# Designing a minibinder against RsfS

The target was ribosomal silencing factor RsfS from Veillonellaceae: METNIEIICKALSSKKSVLIRVLNVRGLTSIADDFILATTRNKKQAQAAADEVEEKAGEIGLHPLRREGYQEGDWILLDFGDVIVHIFTDEERRRYDFDTLWKEAPVEEYHETGDDNE

The starting binder was: MELTVEDMREIYERYSGRMSERAREELRELIDSVGGRALIPSQFRTLLSVLIEDRELYREMVAASREIVERKAQ

Structure prediction before any mutation:
Amino acid sequence: METNIEIICKALSSKKSVLIRVLNVRGLTSIADDFILATTRNKKQAQAAADEVEEKAGEIGLHPLRREGYQEGDWILLDFGDVIVHIFTDEERRRYDFDTLWKEAPVEEYHETGDDNE
Amino acid sequence: MELTVEDMREIYERYSGRMSERAREELRELIDSVGGRALIPSQFRTLLSVLIEDRELYREMVAASREIVERKAQ
Repeated sequence: METNIEIICKALSSKKSVLIRVLNVRGLTSIADDFILATTRNKKQAQAAADEVEEKAGEIGLHPLRREGYQEGDWILLDFGDVIVHIFTDEERRRYDFDTLWKEAPVEEYHETGDDNE
Repeated sequence: MELTVEDMREIYERYSGRMSERAREELRELIDSVGGRALIPSQFRTLLSVLIEDRELYREMVAASREIVERKAQ
């Protein structure tokens, strides 16, 4: 059975998100246990990725407490409580540089396997 | 429902005396990097959550940001 994080990462990847990373921020911040970061080429792809995440999470009964930044599309935040998904355009990924800000967080990079496309 | 750069600087100035030297420098640089863009409170909260280790100070700064947004909505 897939974890919530795996379901979310797969949804992000299916909509052409790249640089998908799971940051374990427990103990570094109080707002979540994990951040999932993803990068898209433009605002429309970010919105599509957010839509897919909500759809696939919804299939397992997981609904965001809030969705913010969707209309602008530069930095979309899907807050599932213990997990917060951050979907950036490439420019915004570099601007806020979460990978450096959270450099002390244990990180797992998501890599889609051949099974994900079946 | 957004915080402008000016709003974020207002919060910075109000609380800078209670921040560590490192937090002051890093938060100032982050606010400057936003440029003319605005942030929603949850986005700003995310940035504060890494920079402000004092949990009481963090909660006060988050509350201040929400107060500003609520004032704008009135």

Every structure and binding outcome here came from prediction, and none was measured.

## The binder's second and third helices

It seemed that S33F, placed in the starting design, our first parent, was unfavorable to predicted binding. Ser33, on the binder's second helix, had only grazed the target's Arg95. With phenylalanine, the binder could not be placed reliably, perhaps because a rigid, nonpolar ring suited that charged neighbor poorly.

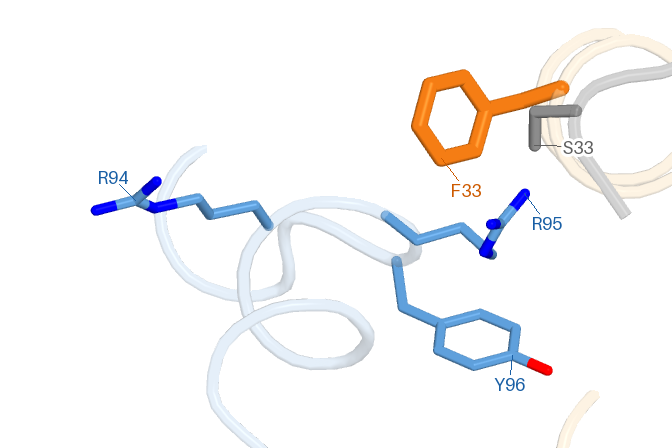
Here is S33F beside the target's Arg94, Arg95 and Tyr96, with the old side chain gray, the new one orange and target residues blue. Throughout, dashed lines are the polar contacts of just the one model drawn; the text counts only contacts that most of the models share.

A quick pass on L47G suggested that it hurt predicted binding badly. Leu47, on the binder's third helix, had rested against the target's Trp75, and the variant gave no dependable complex. Glycine probably both removed that hydrophobic contact and loosened the helix.

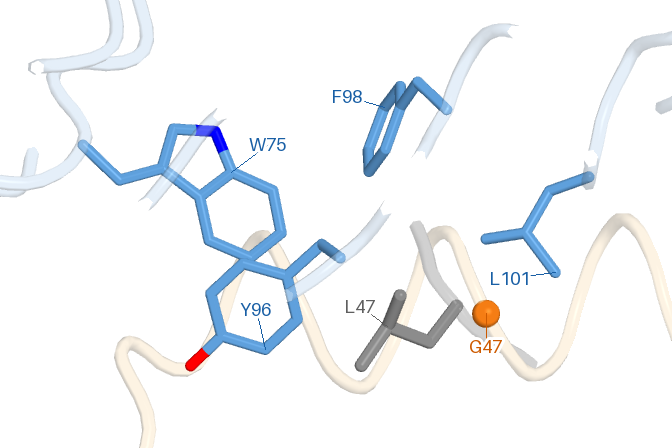
L47G is laid onto the parent's pose, near the target's Trp75, Tyr96, Phe98 and Leu101.

In the S49T variant, predicted recognition of the target was poorer. Ser49, further along the same helix, had hydrogen-bonded to the target's Thr29 and touched its Ile31. Threonine kept the hydroxyl, so its extra methyl may have been awkward, though the model was too uncertain to show this.

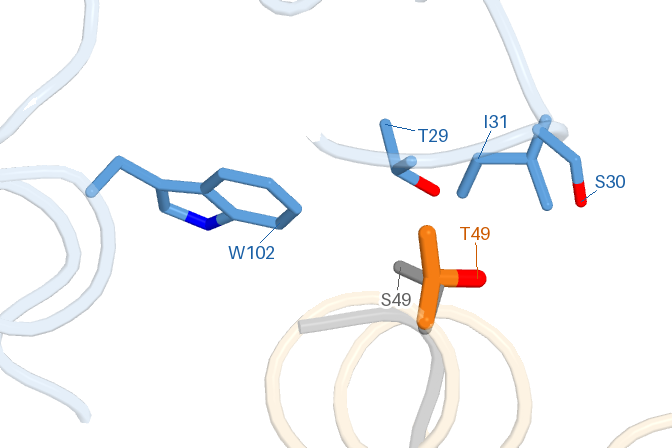
S49T is overlaid on the parent's pose, beside the target's Thr29, Ser30, Ile31 and Trp102.

The Q43A/L47V change seemed to hurt greatly in the prediction. Both third-helix residues had lain against the target's Trp75, and Gln43 had also hydrogen-bonded to its backbone. The shorter side chains gave no convincing arrangement, presumably because they lost hold of that tryptophan, but their separate effects could not be told apart.

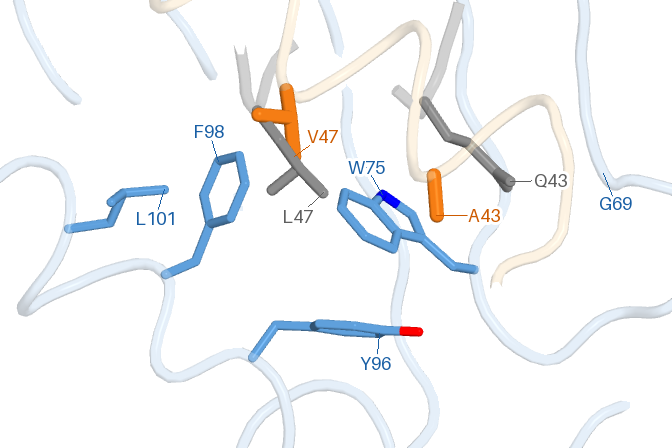
Q43A/L47V appears with the target's Gly69, Trp75, Tyr96, Phe98 and Leu101.

## The connecting loop

For the I40H variant, the interface was predicted to bind far better. In the loop before the binder's third helix, isoleucine had leaned on the target's Glu68. Histidine kept that contact and added a hydrogen bond to the target's Glu72, so a polar ring plausibly suited this acidic patch better than a hydrocarbon. Nearby, the binder's Ser42 gained a backbone hydrogen bond to Glu68 and contact with the target's Leu77. This variant became the parent.

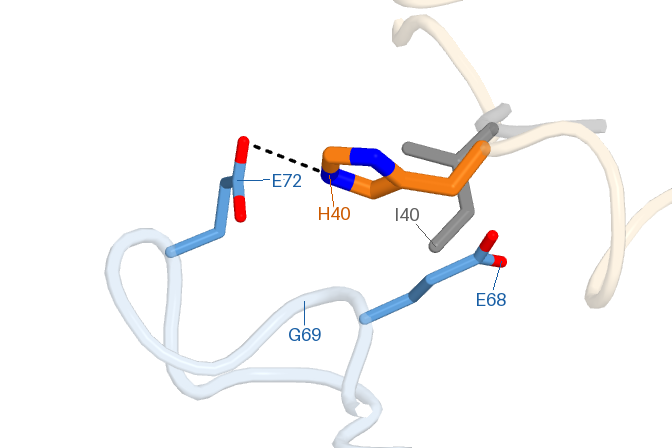
I40H is shown with the target's Glu68, Gly69 and Glu72.

## The target's hydrophobic surface

It seemed that T46M, placed in this new parent, was strongly unfavorable to predicted binding. The binder's Thr46, on the third helix, had nestled among the target's Ile31, Phe35 and Phe98. Methionine matched their greasy character, yet no reliable complex emerged, suggesting that it was too long for the space.

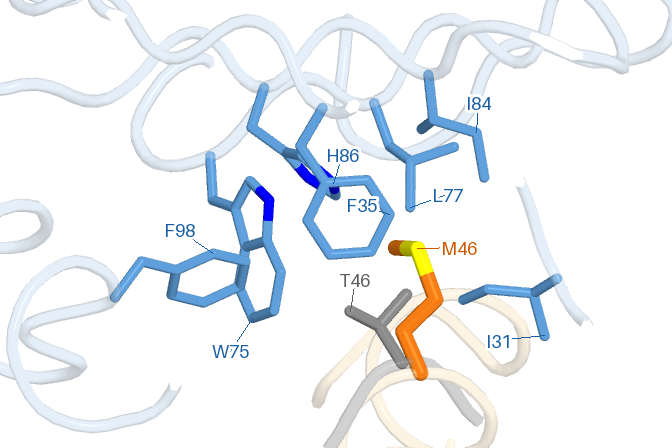
T46M is laid onto the parent's pose, among target residues including Ile31, Phe35 and Phe98.

A quick look at Q43I showed a large loss in predicted binding. Isoleucine had no amide to reproduce glutamine's hydrogen bond to the backbone of the target's Trp75, and the binder's placement became uncertain. Hydrophobic contact alone apparently could not replace that bond.

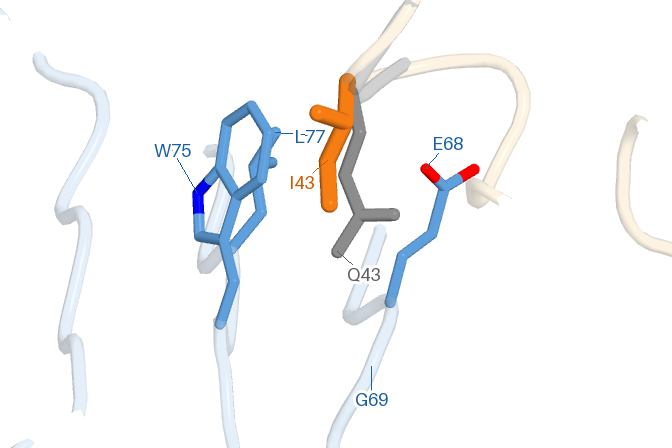
Q43I is overlaid on the parent's pose, with the target's Glu68, Gly69, Trp75 and Leu77.

In the T46Y variant, modelled recognition was far poorer. Where threonine had fitted against the target's Ile31, Phe35 and Phe98, tyrosine left no trustworthy binding mode. Taken with methionine, it pointed to a limit on size at this position.

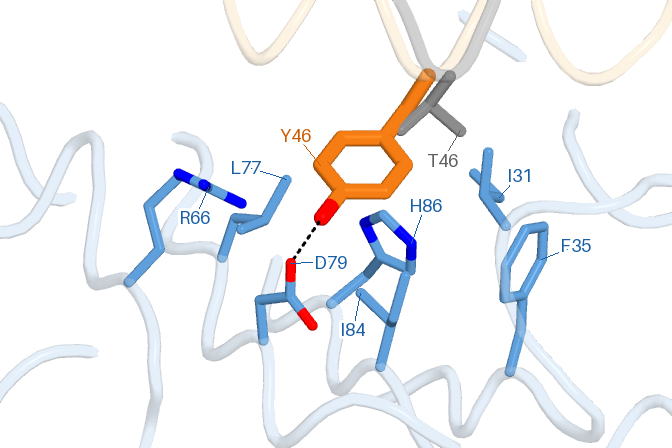
T46Y is shown among target residues including Ile31, Phe35, Leu77 and His86.

The L47R change seemed to hurt predicted binding severely. In this parent, the binder's Leu47 had touched both Trp75 and Tyr96 of the target. Arginine yielded no credible complex, probably because burying a charge against those rings was costly.

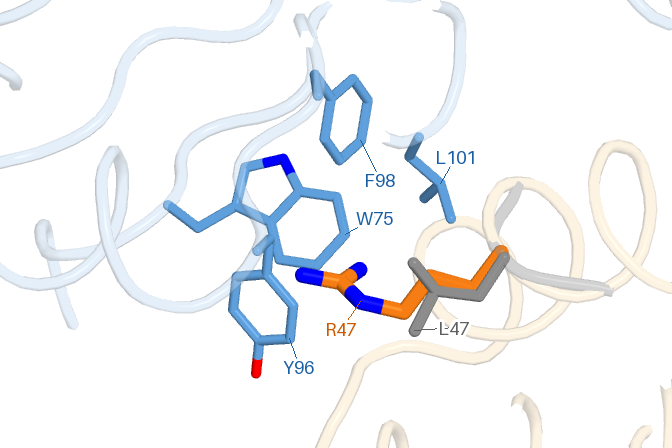
L47R is placed on the parent's pose, near the target's Trp75, Tyr96, Phe98 and Leu101.

## Around the target's Arg95 and Arg66

For the S33Y variant, the interface was computed to bind worse. In the parent, the backbone of the binder's Ser33 had hydrogen-bonded to the target's Arg95. Tyrosine lay against that arginine without the bond, while the binder's Leu47 gained contact with the target's Phe98. The lost bond may have mattered, and both aromatic rings tried here had now fared poorly.

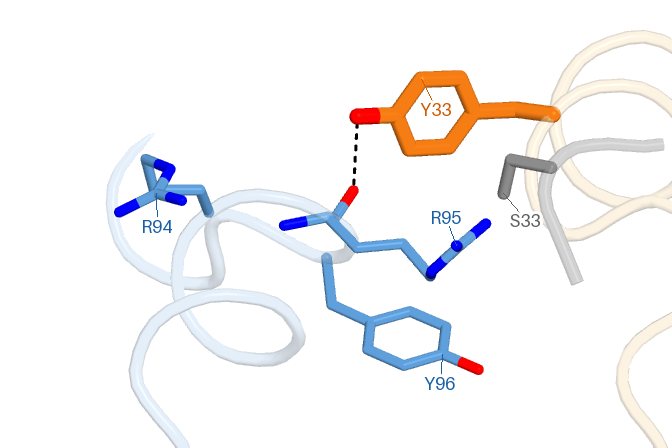
S33Y appears beside the target's Arg94, Arg95 and Tyr96.

It seemed that S33R/S42Y, placed in the parent, was favorable to predicted binding. The binder's Arg33 kept its backbone bond to the target's Arg95 and added one from its side chain to that residue's backbone. Early in the third helix, Ser42 had bonded through its hydroxyl to the target's Glu68 and touched its Leu77. Tyr42 instead hydrogen-bonded to the target's Arg66 and lay across Arg66 and Glu68, retaining the backbone bond to the latter.

The binder's Gln43 also gained a backbone bond to Glu68, and its Thr46 reached the target's His86. Neither substitution was tried alone, so neither could take the credit, and both were carried forward.

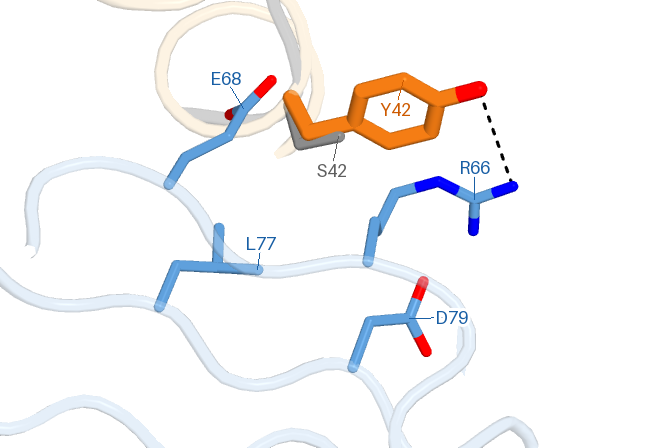
S42Y is shown with the target's Arg66, Glu68, Leu77 and Asp79.

On a quick pass, Y42L seemed about neutral for predicted binding. Leucine gave up the target's Arg66 but kept the backbone bond to Glu68, settling against the target's Glu68, Leu77 and Asp79. The binder's Arg45 lost a salt bridge to Asp79, and its Thr46 lost touch with the target's His86. The new packing may have offset those losses. The parent kept tyrosine.

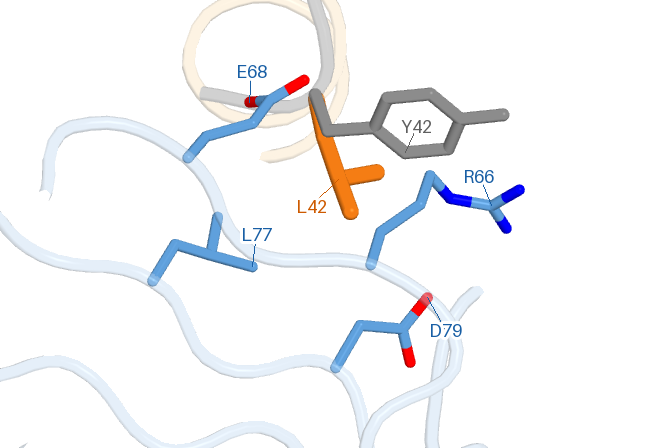
Y42L appears with the target's Arg66, Glu68, Leu77 and Asp79.

## Along the helices, from the target's Trp102 to its Arg95

In the V50R variant, predicted recognition of the target was better. Val50, on the binder's third helix, had contacted the target's Leu101 and Trp102. Arginine preserved both contacts, hydrogen-bonded to the Leu101 backbone and formed a salt bridge with the target's Glu104. Its long stem apparently did valine's job while its charged tip reached new partners. This became the parent.

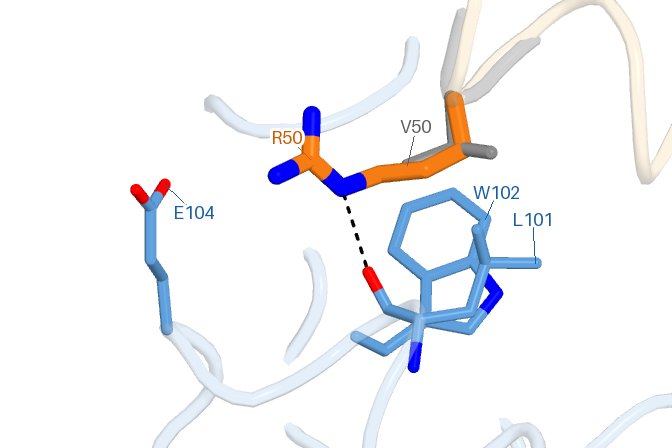
V50R is shown beside the target's Leu101, Trp102 and Glu104.

The Y42I change seemed to hurt modelled binding a great deal. Isoleucine touched the target's Arg66, Glu68 and Leu77 but made neither of tyrosine's hydrogen bonds. In the binder, Gln43 also lost its backbone bond to Glu68 and Arg45 left the target's Ile31, although His40 gained a bond to Glu68. Since leucine had been tolerated, branching close to the backbone may have been what disturbed the fit.

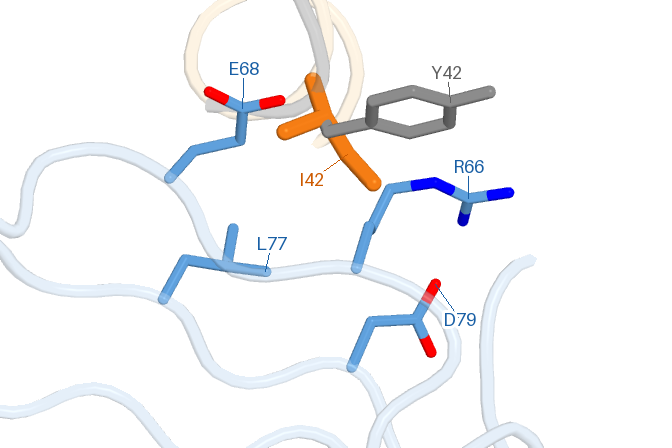
Y42I is drawn with the target's Arg66, Glu68, Leu77 and Asp79.

For the Q43F variant, the interface was expected to bind far worse. The binder adopted a different pose, with phenylalanine among the target's Ile31, Phe35, Trp75, Leu77, His86, Phe98 and Trp102. The hydrogen bonds from position 43 to the target's Glu68 and Trp75 were gone, and all that packing apparently did not compensate.

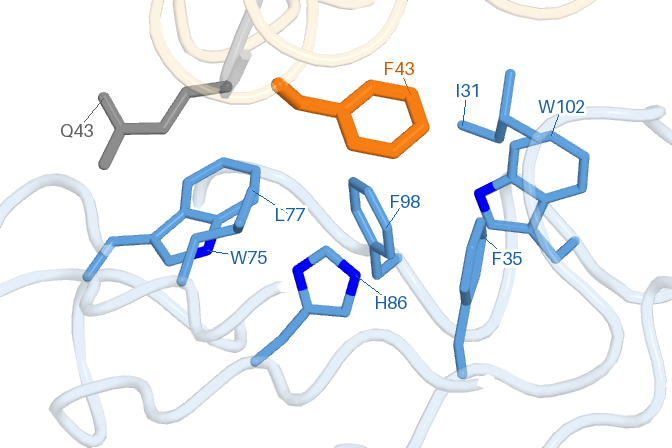
Q43F appears among target residues including Phe35, Trp75, Phe98 and Trp102.

It seemed that Y42D, placed in the parent, was highly unfavorable to predicted binding. Tyrosine had spanned the target's Arg66 and Glu68, whereas aspartate left the complex unresolved. A short, negatively charged side chain probably offered little packing and repelled Glu68.

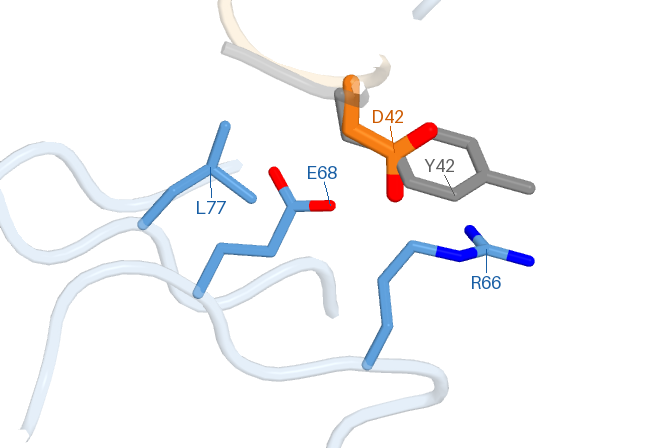
Y42D is laid onto the parent's pose, beside the target's Arg66, Glu68 and Leu77.

A quick pass on R33Q showed essentially no change in predicted binding. Glutamine kept the bond from the binder's backbone to the target's Arg95 but lost the one that arginine's side chain had made. That extra bond and the positive charge therefore seemed dispensable. The parent kept arginine.

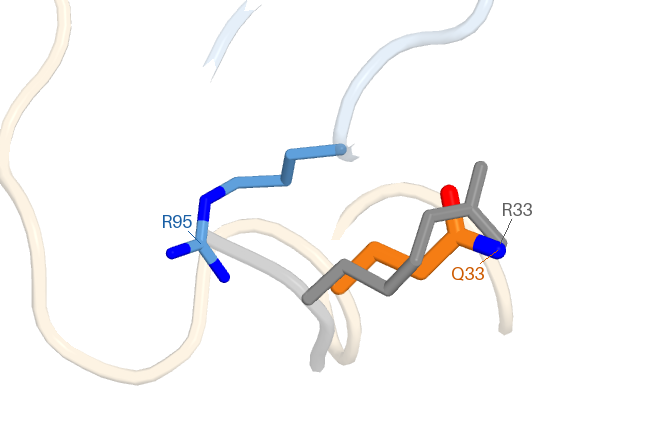
R33Q is shown with the target's Arg95.

## The interface as a whole

The best design carried S33R/I40H/S42Y/V50R, gave a confidently modelled interface and was predicted to bind far better than the start: MELTVEDMREIYERYSGRMSERAREELRELIDRVGGRALHPYQFRTLLSRLIEDRELYREMVAASREIVERKAQ

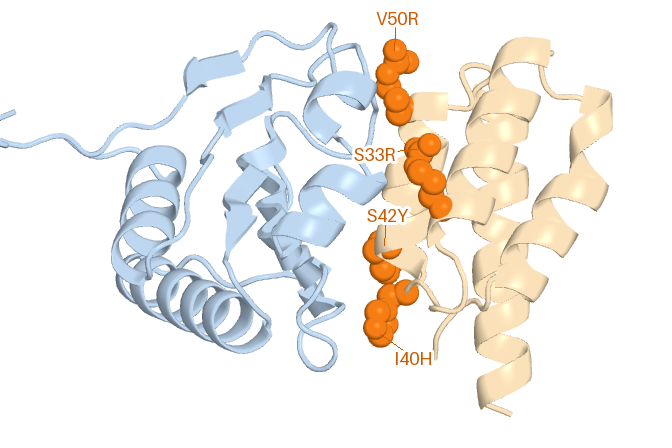
The final complex shows the target in pale blue and the binder in pale orange, with side chains that differ from the start as orange spheres.

So what did this target want? At the center, the predictions favored a binder with Gln43 bonding to the backbone of the target's Trp75, a compact Thr46 against the hydrophobic surface, and a nonpolar Leu47 against the aromatic rings. They also preferred serine to threonine at binder position 49.

Around that center, they favored side chains that combined packing with polar contacts: His40 toward the target's Glu68 and Glu72, and Arg50 toward its Leu101, Trp102 and Glu104. Binder position 42 accepted tyrosine or leucine, both preserving the backbone bond to Glu68, and position 33 accepted arginine or glutamine.

The predictions argued against aromatic rings at binder position 33, isoleucine or aspartate at 42, hydrophobic replacements at 43, bulky residues at 46, and glycine or arginine at 47.